The target is the ribosomal silencing factor RsfS from Aquificota: MATIEKLKTALQAASDKKAEEPVILDLRKLSALADFFLIISSSSDIHGRTIADEITKRLKEKGTIPLSVEGYDLGNWILIDYGDIIIHIFRPETRELYGLENLWIDAPRIEPVELLK

The starting binder is a 126-residue nanobody: QVQLQESGGGLVQAGGSLRLSCAASGRLFALMDIGWYRQAPGKEREFVATIRATGTTDYADSVKGRFTISRDNAKNTVYLQMNSLKPEDTAVYYCAAVALVLDSGDVRSADRYEYWGQGTQVTVSS

Predicted starting complex, target first:
Amino acid sequence: MATIEKLKTALQAASDKKAEEPVILDLRKLSALADFFLIISSSSDIHGRTIADEITKRLKEKGTIPLSVEGYDLGNWILIDYGDIIIHIFRPETRELYGLENLWIDAPRIEPVELLK
Amino acid sequence: QVQLQESGGGLVQAGGSLRLSCAASGRLFALMDIGWYRQAPGKEREFVATIRATGTTDYADSVKGRFTISRDNAKNTVYLQMNSLKPEDTAVYYCAAVALVLDSGDVRSADRYEYWGQGTQVTVSS
């Protein structure tokens, strides 16, 4: 499955489950960790797990399974690692605390509306 | 998932220095909190130092001013520089890592760490 198609699927799933404040970081020139981060906020641990479940469900329906899922049970930061993309679902206070967007402040941003058309 | 490998231990005279390394084989190193713990024979494992993914450090009172923890995300490695070593620093030193340490709040607690290395022996002779 092409990387951009994974990213679109994940973003649409998150949007349909009312994820907030999506940010997409393009890391292709900055890090070997992944090509893209999708960073989104949830309103609760239950909401974060709901978003994670929908993302993994839709990608599985397209034949794509994550390498790992971290933090699902606690829900304040759920990390879904697909290799080429990593999806971060944060409670807002946790998102501010870790500041991944500031750690990669030089990363180009992709506007979510451009992927969702 | 994550494998940790310590190195740099050995025998050193009191007042000497050693630098320990912890190499990580996991994909998510840049997003992990890393700690050093030590265990002398017959004693409980004790906290030495931690460095958060953000770079924030914390030290046990017994090593503060003598030990420095640092990280190099490009090399997936954490270092423990140990200066002014004392015989009571003799122990097996363990590297530990965890990806998502938020709700417990306490990075000093060994129970928070998900991954552990096999340890490296540090022996300080008088």

The site on RsfS spans strand residues, including E70, W77, L79 and D81, helix residues such as Y98, and loop residues L33, G71 and G83. Numbering runs sequentially along each chain and follows no antibody scheme. All structures and binding outcomes here are predictions from computed interfaces, not measurements. Each round mutates the incumbent, the best design so far.

Problem: In the nanobody's CDR1, R27 forms a salt bridge with target D81, hydrogen-bonds to the backbone of L33 and G83, and rests against L67 and G83. Is the binder improved by R27->W?

Solution: It appears not; predicted binding worsens. The variant cannot be placed reliably, probably because tryptophan cannot reproduce arginine's charge and hydrogen bonding.

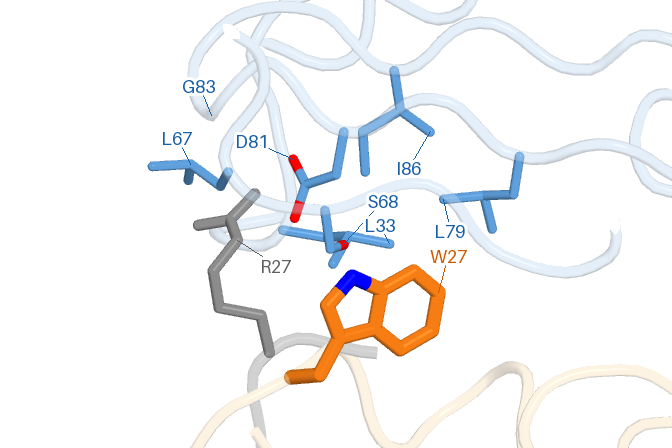
R27->W, overlaid on the earlier pose near target L33, D81 and G83, with the old side chain gray, the new one orange and target residues blue. The close-ups each come from a single predicted structure, whose polar contacts are dashed; some don't hold up in repeat predictions, and the text doesn't count them.

Problem: Binder V101, in CDR3, grazes target Y98. Where does V101->L land relative to the incumbent?

Solution: Below it, in the prediction. Its binding position is uncertain, so contacts cannot explain the loss.

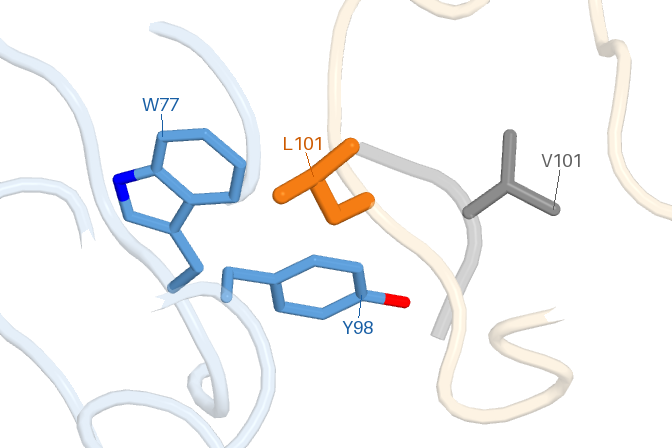
V101->L beside target W77 and Y98.

Problem: Binder Y115, in CDR3, has no consistent target contact. Would Y115->H make a stronger or weaker candidate?

Solution: Neither; it is predicted to be equivalent, so the incumbent stays. Histidine also finds no steady partner, and a lost contact between binder L31 and target L100 apparently costs little.

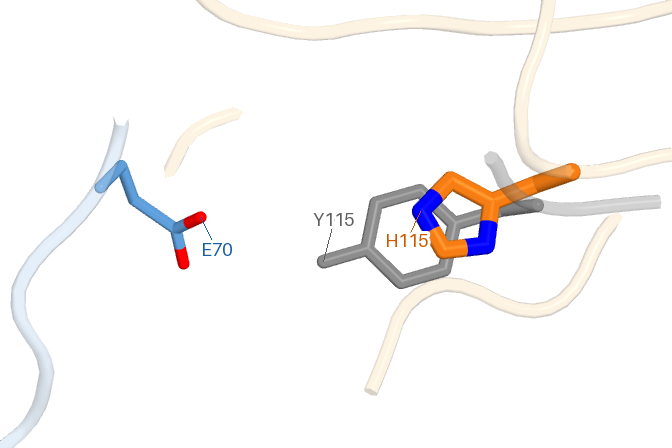
Y115->H shown with target E70.

Problem: Binder L102, in CDR3, brushes target N76, W77 and Y98. With L102->F, is binding tightened or loosened?

Solution: Seemingly neither, as modelled, and leucine stays. F102 hydrogen-bonds to target N76 through its own backbone, which suggests the ring itself adds little.

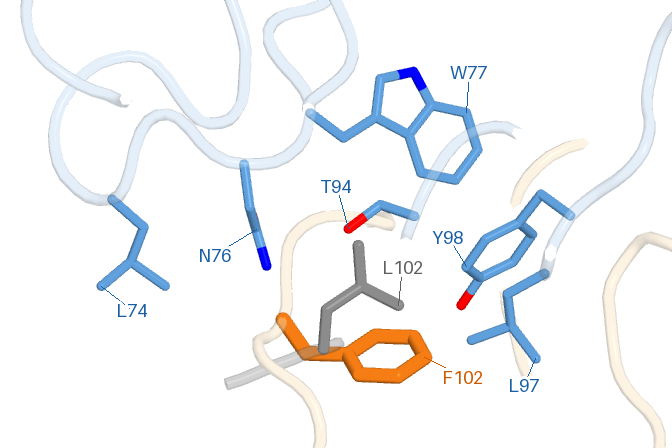
L102->F among target N76, W77 and Y98.

Problem: Binder R27 holds target D81 and nearby backbone, while R52, in CDR2, hydrogen-bonds to target Y98. Does combining R27->H and R52->L improve the binder?

Solution: Apparently not; computed binding weakens. No dependable pose emerges. Short, mostly neutral histidine is plausibly a poor substitute for R27, but this round cannot separate the mutations.

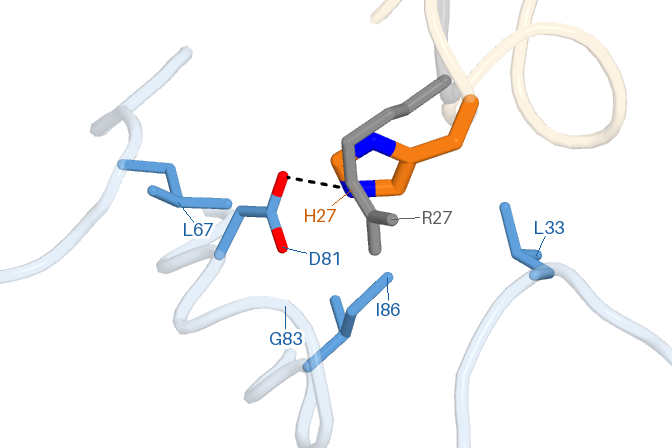
R27->H near target L33, D81 and G83.

Problem: Binder T54, in CDR2, lightly touches target L97 and Y98. Where does T54->V land when paired with R27->W, which replaces the partner of target D81?

Solution: Below the incumbent in predicted binding, again without a reliable pose. R27->W already loses alone, so it may account for this result.

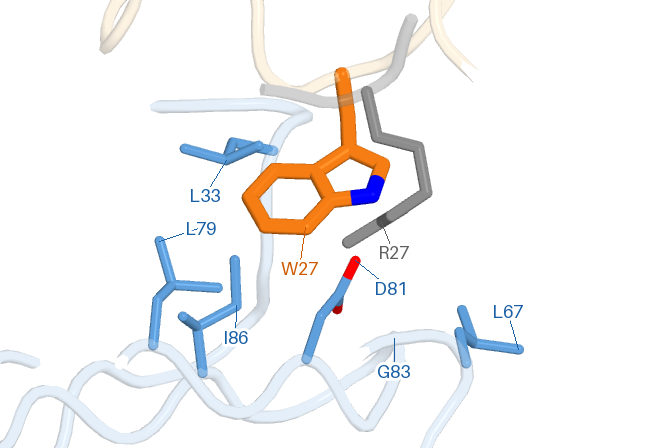
R27->W overlaid on the earlier pose, near target L67, D81 and G83.

Problem: Binder D33, in CDR1, skims target Y98. Is D33->L a stronger or weaker candidate?

Solution: Neither, by prediction, and it is not kept. Leucine makes no lasting contact, suggesting this position is peripheral.

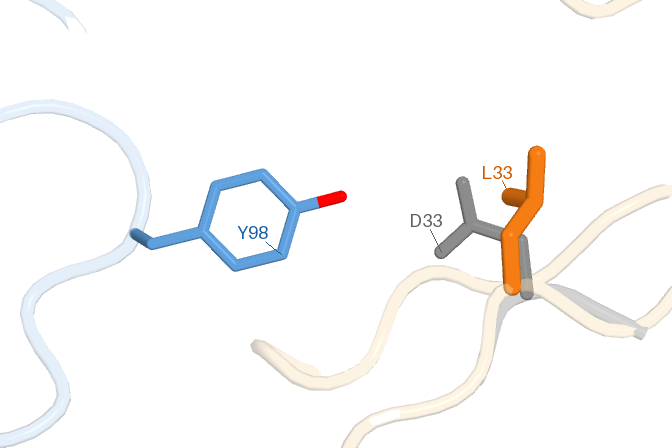
Binder D33->L with target Y98.

Problem: R52->L alone replaces the binder's hydrogen-bond partner for target Y98. Does binding tighten or loosen?

Solution: Modelled binding holds about level, and R52 stays. The hydrogen bond disappears, as does binder L31's contact with target L100, while binder L102 meets target L74. This points toward R27->H as the likely liability in the earlier pair.

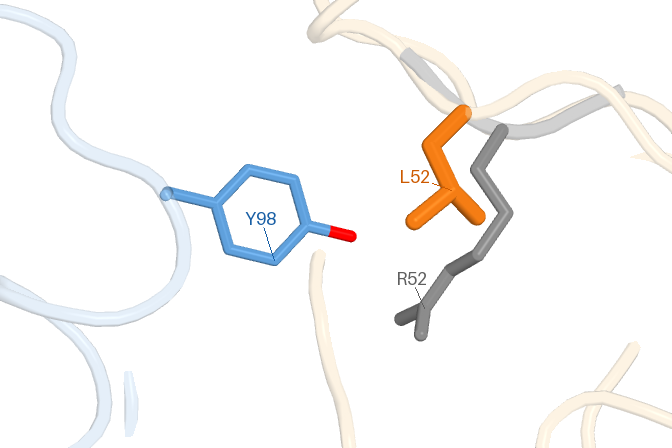
R52->L with target Y98.

Problem: Binder A99, in CDR3, has no regular partner on the target. Is the binder improved by A99->L?

Solution: It appears so, by a large predicted margin, and this becomes the incumbent. L99 lies against target E70, while binder L100 trades E70 for target Y98. The longer side chain probably fills space alanine leaves empty; even charged glutamate offers a carbon stem to lean on.

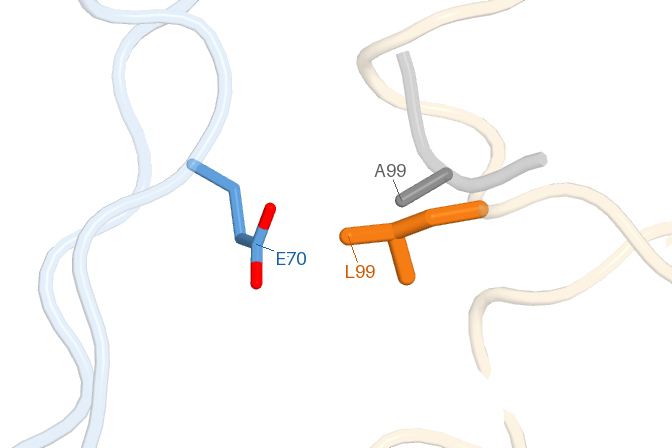
A99->L beside target E70.

Problem: Binder R27 still engages target L33, L67, D81 and G83. Where does R27->L land relative to the new incumbent?

Solution: Far below it, as computed. The variant has no trustworthy pose. Leucine offers neither charge nor side-chain hydrogen bonds, and L99 apparently cannot compensate.

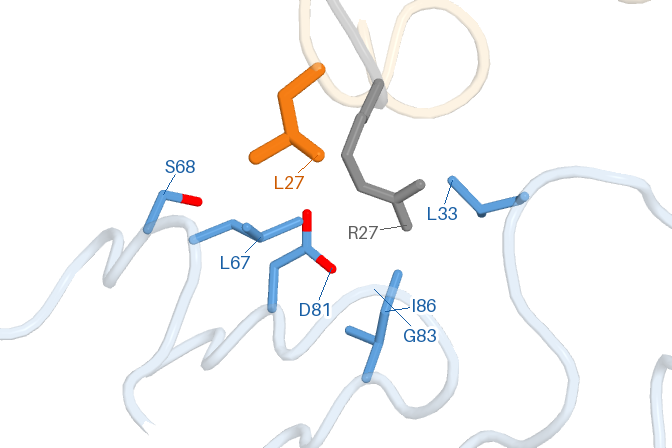
R27->L overlaid on the earlier pose, near target L33, D81 and G83.

Problem: Binder L102 now just grazes target G71. Would L102->Y make a stronger or weaker candidate?

Solution: Stronger, the prediction suggests, and it is carried forward. Y102 nestles against target E70 and G71, hydrogen-bonding to E70 and the G71 backbone, while binder D103 settles against target Y98. A ring bearing a hydroxyl seems suited to this polar spot. Phenylalanine was tried before L99 arrived, however, so that comparison does not isolate the hydroxyl.

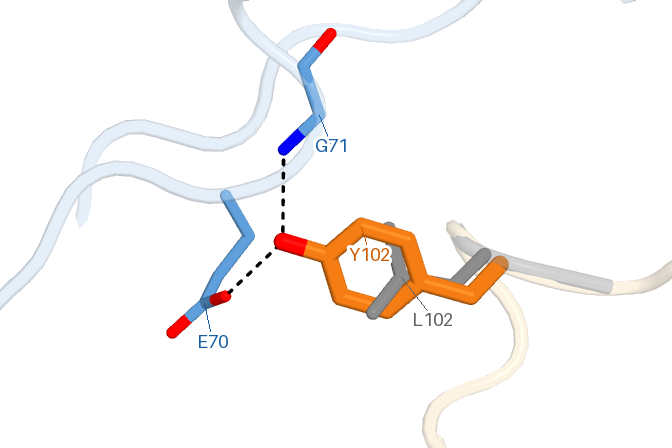
L102->Y beside target E70 and G71.

Problem: Binder V101 now sits against target E70, W77 and L79. With V101->Y, is binding tightened or loosened?

Solution: Loosened, by the look of the model. Y101 gives up those contacts, and its backbone hydrogen-bonds to target Y98. Binder L100 moves from Y98 to target E70 and L79, while binder Y102 exchanges target E70 for T94. The ring is probably too bulky for valine's niche and displaces the loop.

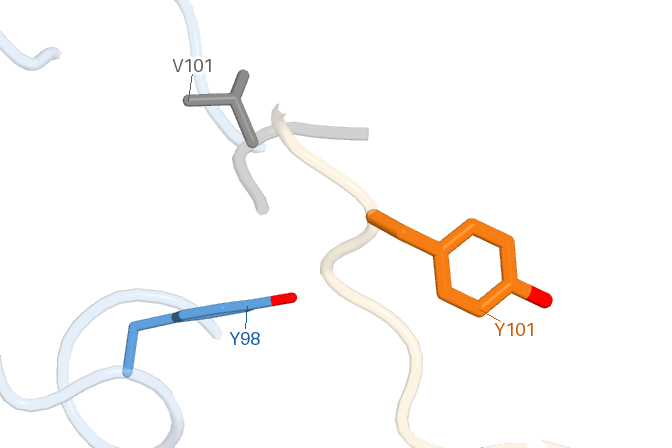
V101->Y near target Y98, with the old binder overlaid on the new pose.

Problem: Binder L99 leans on the acidic target E70. Is the binder improved by L99->R?

Solution: It appears not; predicted binding worsens sharply. Arginine keeps the contact and adds a salt bridge to E70. Binder L28 gains contact with target L79, and binder D103 no longer rests against target Y98. The contacts alone do not explain so large a drop; perhaps the salt bridge cannot repay the cost of stripping water from the charges.

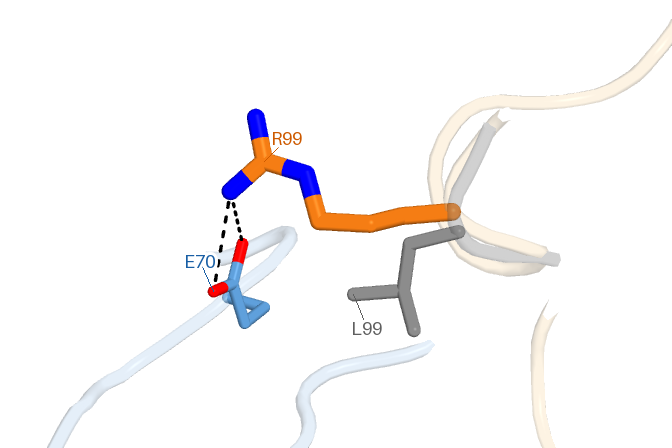
L99->R beside target E70.

Problem: Binder L28, in CDR1, makes glancing contact with target L33, S68, E70, L79, D81 and I86. Where does L28->R land relative to the incumbent?

Solution: Below it, as predicted. R28 meets target L33, hydrogen-bonds to S68 and forms salt bridges with E70 and D81. Binder A30 reaches target W104, but binder R27, while leaning onto target L33, loses L67 and G83. The neighbouring arginines may be competing around D81.

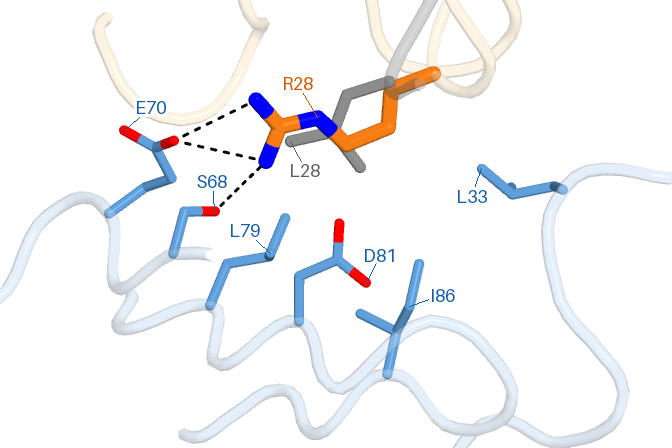
L28->R among target L33, S68, E70 and D81.

Problem: Binder A53, in CDR2, brushes target L103, and binder D103, in CDR3, touches and hydrogen-bonds to target Y98. Would A53->H with D103->A make a stronger or weaker candidate?

Solution: Stronger, it seems from the prediction, and both join the incumbent. H53 rests against target Y98, which A103 only skims, and binder L28 meets target L79. Histidine may suit that aromatic ring, or removing a charge beside it may help; neither mutation is tested alone.

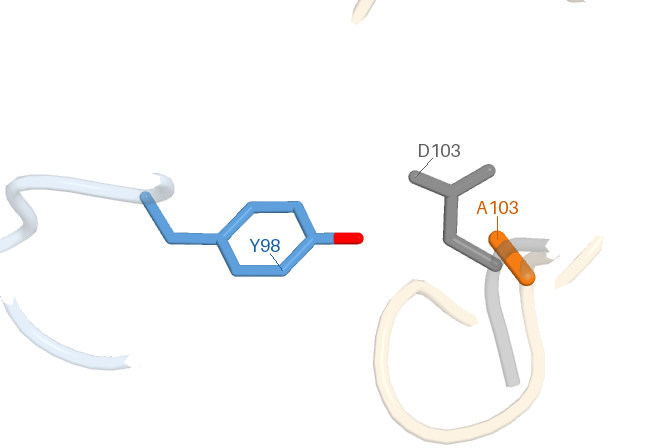
D103->A beside target Y98.

Problem: Binder V101 contacts target E70, W77 and L79, while binder Y102 hydrogen-bonds to target E70 and G71. With V101->I and Y102->L, does binding tighten or loosen?

Solution: It loosens greatly in the model. I101 keeps valine's partners, but L102 has no steady ones. Losing tyrosine probably matters, though isoleucine's extra bulk could contribute.

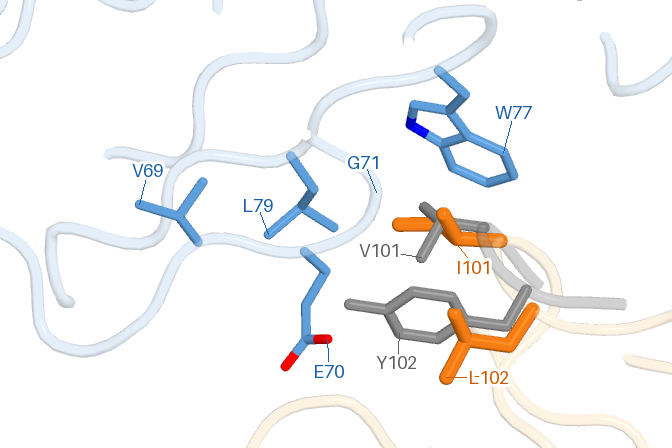
V101->I and Y102->L near target E70, G71, W77 and L79.

Problem: Y102->A alone replaces the binder ring lying against target E70 and G71. Is the binder improved?

Solution: It appears not; expected binding weakens. Alanine retains neither the packing nor the hydrogen bonds, supporting a direct role for tyrosine's side chain.

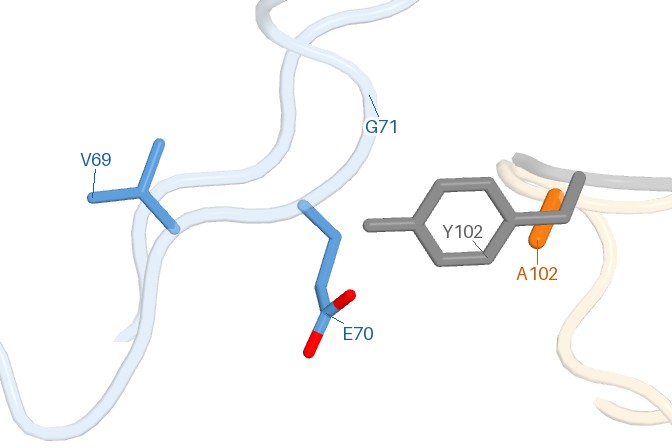
Y102->A near target V69, E70 and G71.

Problem: R27->G removes the binder side chain that contacts target L33, L67, D81 and G83. Where does this variant land?

Solution: Below the incumbent, by prediction. Glycine makes no consistent contact, so the lost salt bridge and hydrogen bonds are again the likely cause.

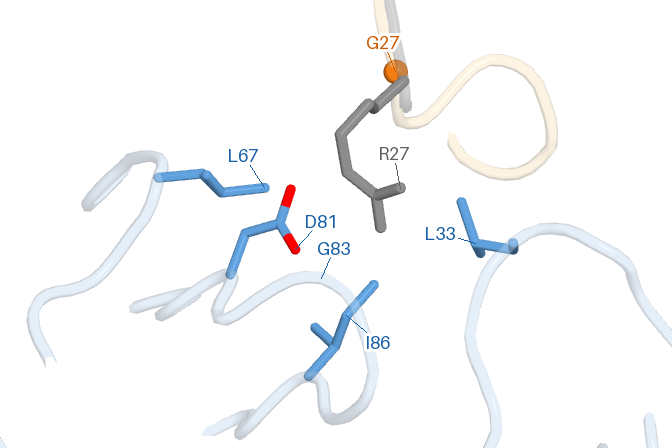
R27->G near target L33, L67, D81 and G83.

The best design carries A53->H, A99->L, L102->Y and D103->A. Its interface is confidently modelled, and it is predicted to bind far better than the start: QVQLQESGGGLVQAGGSLRLSCAASGRLFALMDIGWYRQAPGKEREFVATIRHTGTTDYADSVKGRFTISRDNAKNTVYLQMNSLKPEDTAVYYCAAVLLVYASGDVRSADRYEYWGQGTQVTVSS

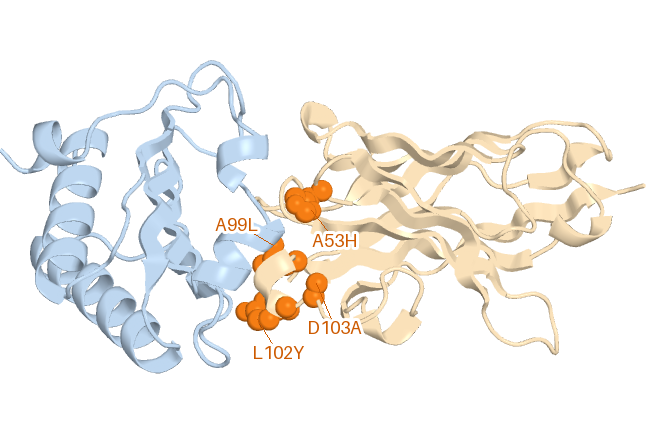
The final complex, with the target pale blue, the binder pale orange and side chains that differ from the start as orange spheres.

Against RsfS, the predictions favor arginine at binder position 27, where it pairs with target D81 and hydrogen-bonds to the backbone of L33 and G83. Every variant lacking it fares worse. Nearby, binder L28 and L31 supply nonpolar contacts with target L79 and L33, respectively.

In CDR3, they favor leucine at 99 against target E70, and tyrosine at 102 to fit against and hydrogen-bond with target E70 and G71. Between these, binder L100 covers target W77 and Y98, and compact V101 fits against target E70, W77 and L79. Around target Y98, binder H53 and A103 are favored as a pair.

The predictions argue against enlarging binder V101, trading Y102 for a smaller nonpolar residue, or placing arginine at 28 or 99. Both arginines form salt bridges and still lose, so an acidic residue on this target is not enough reason to put a positive charge opposite it.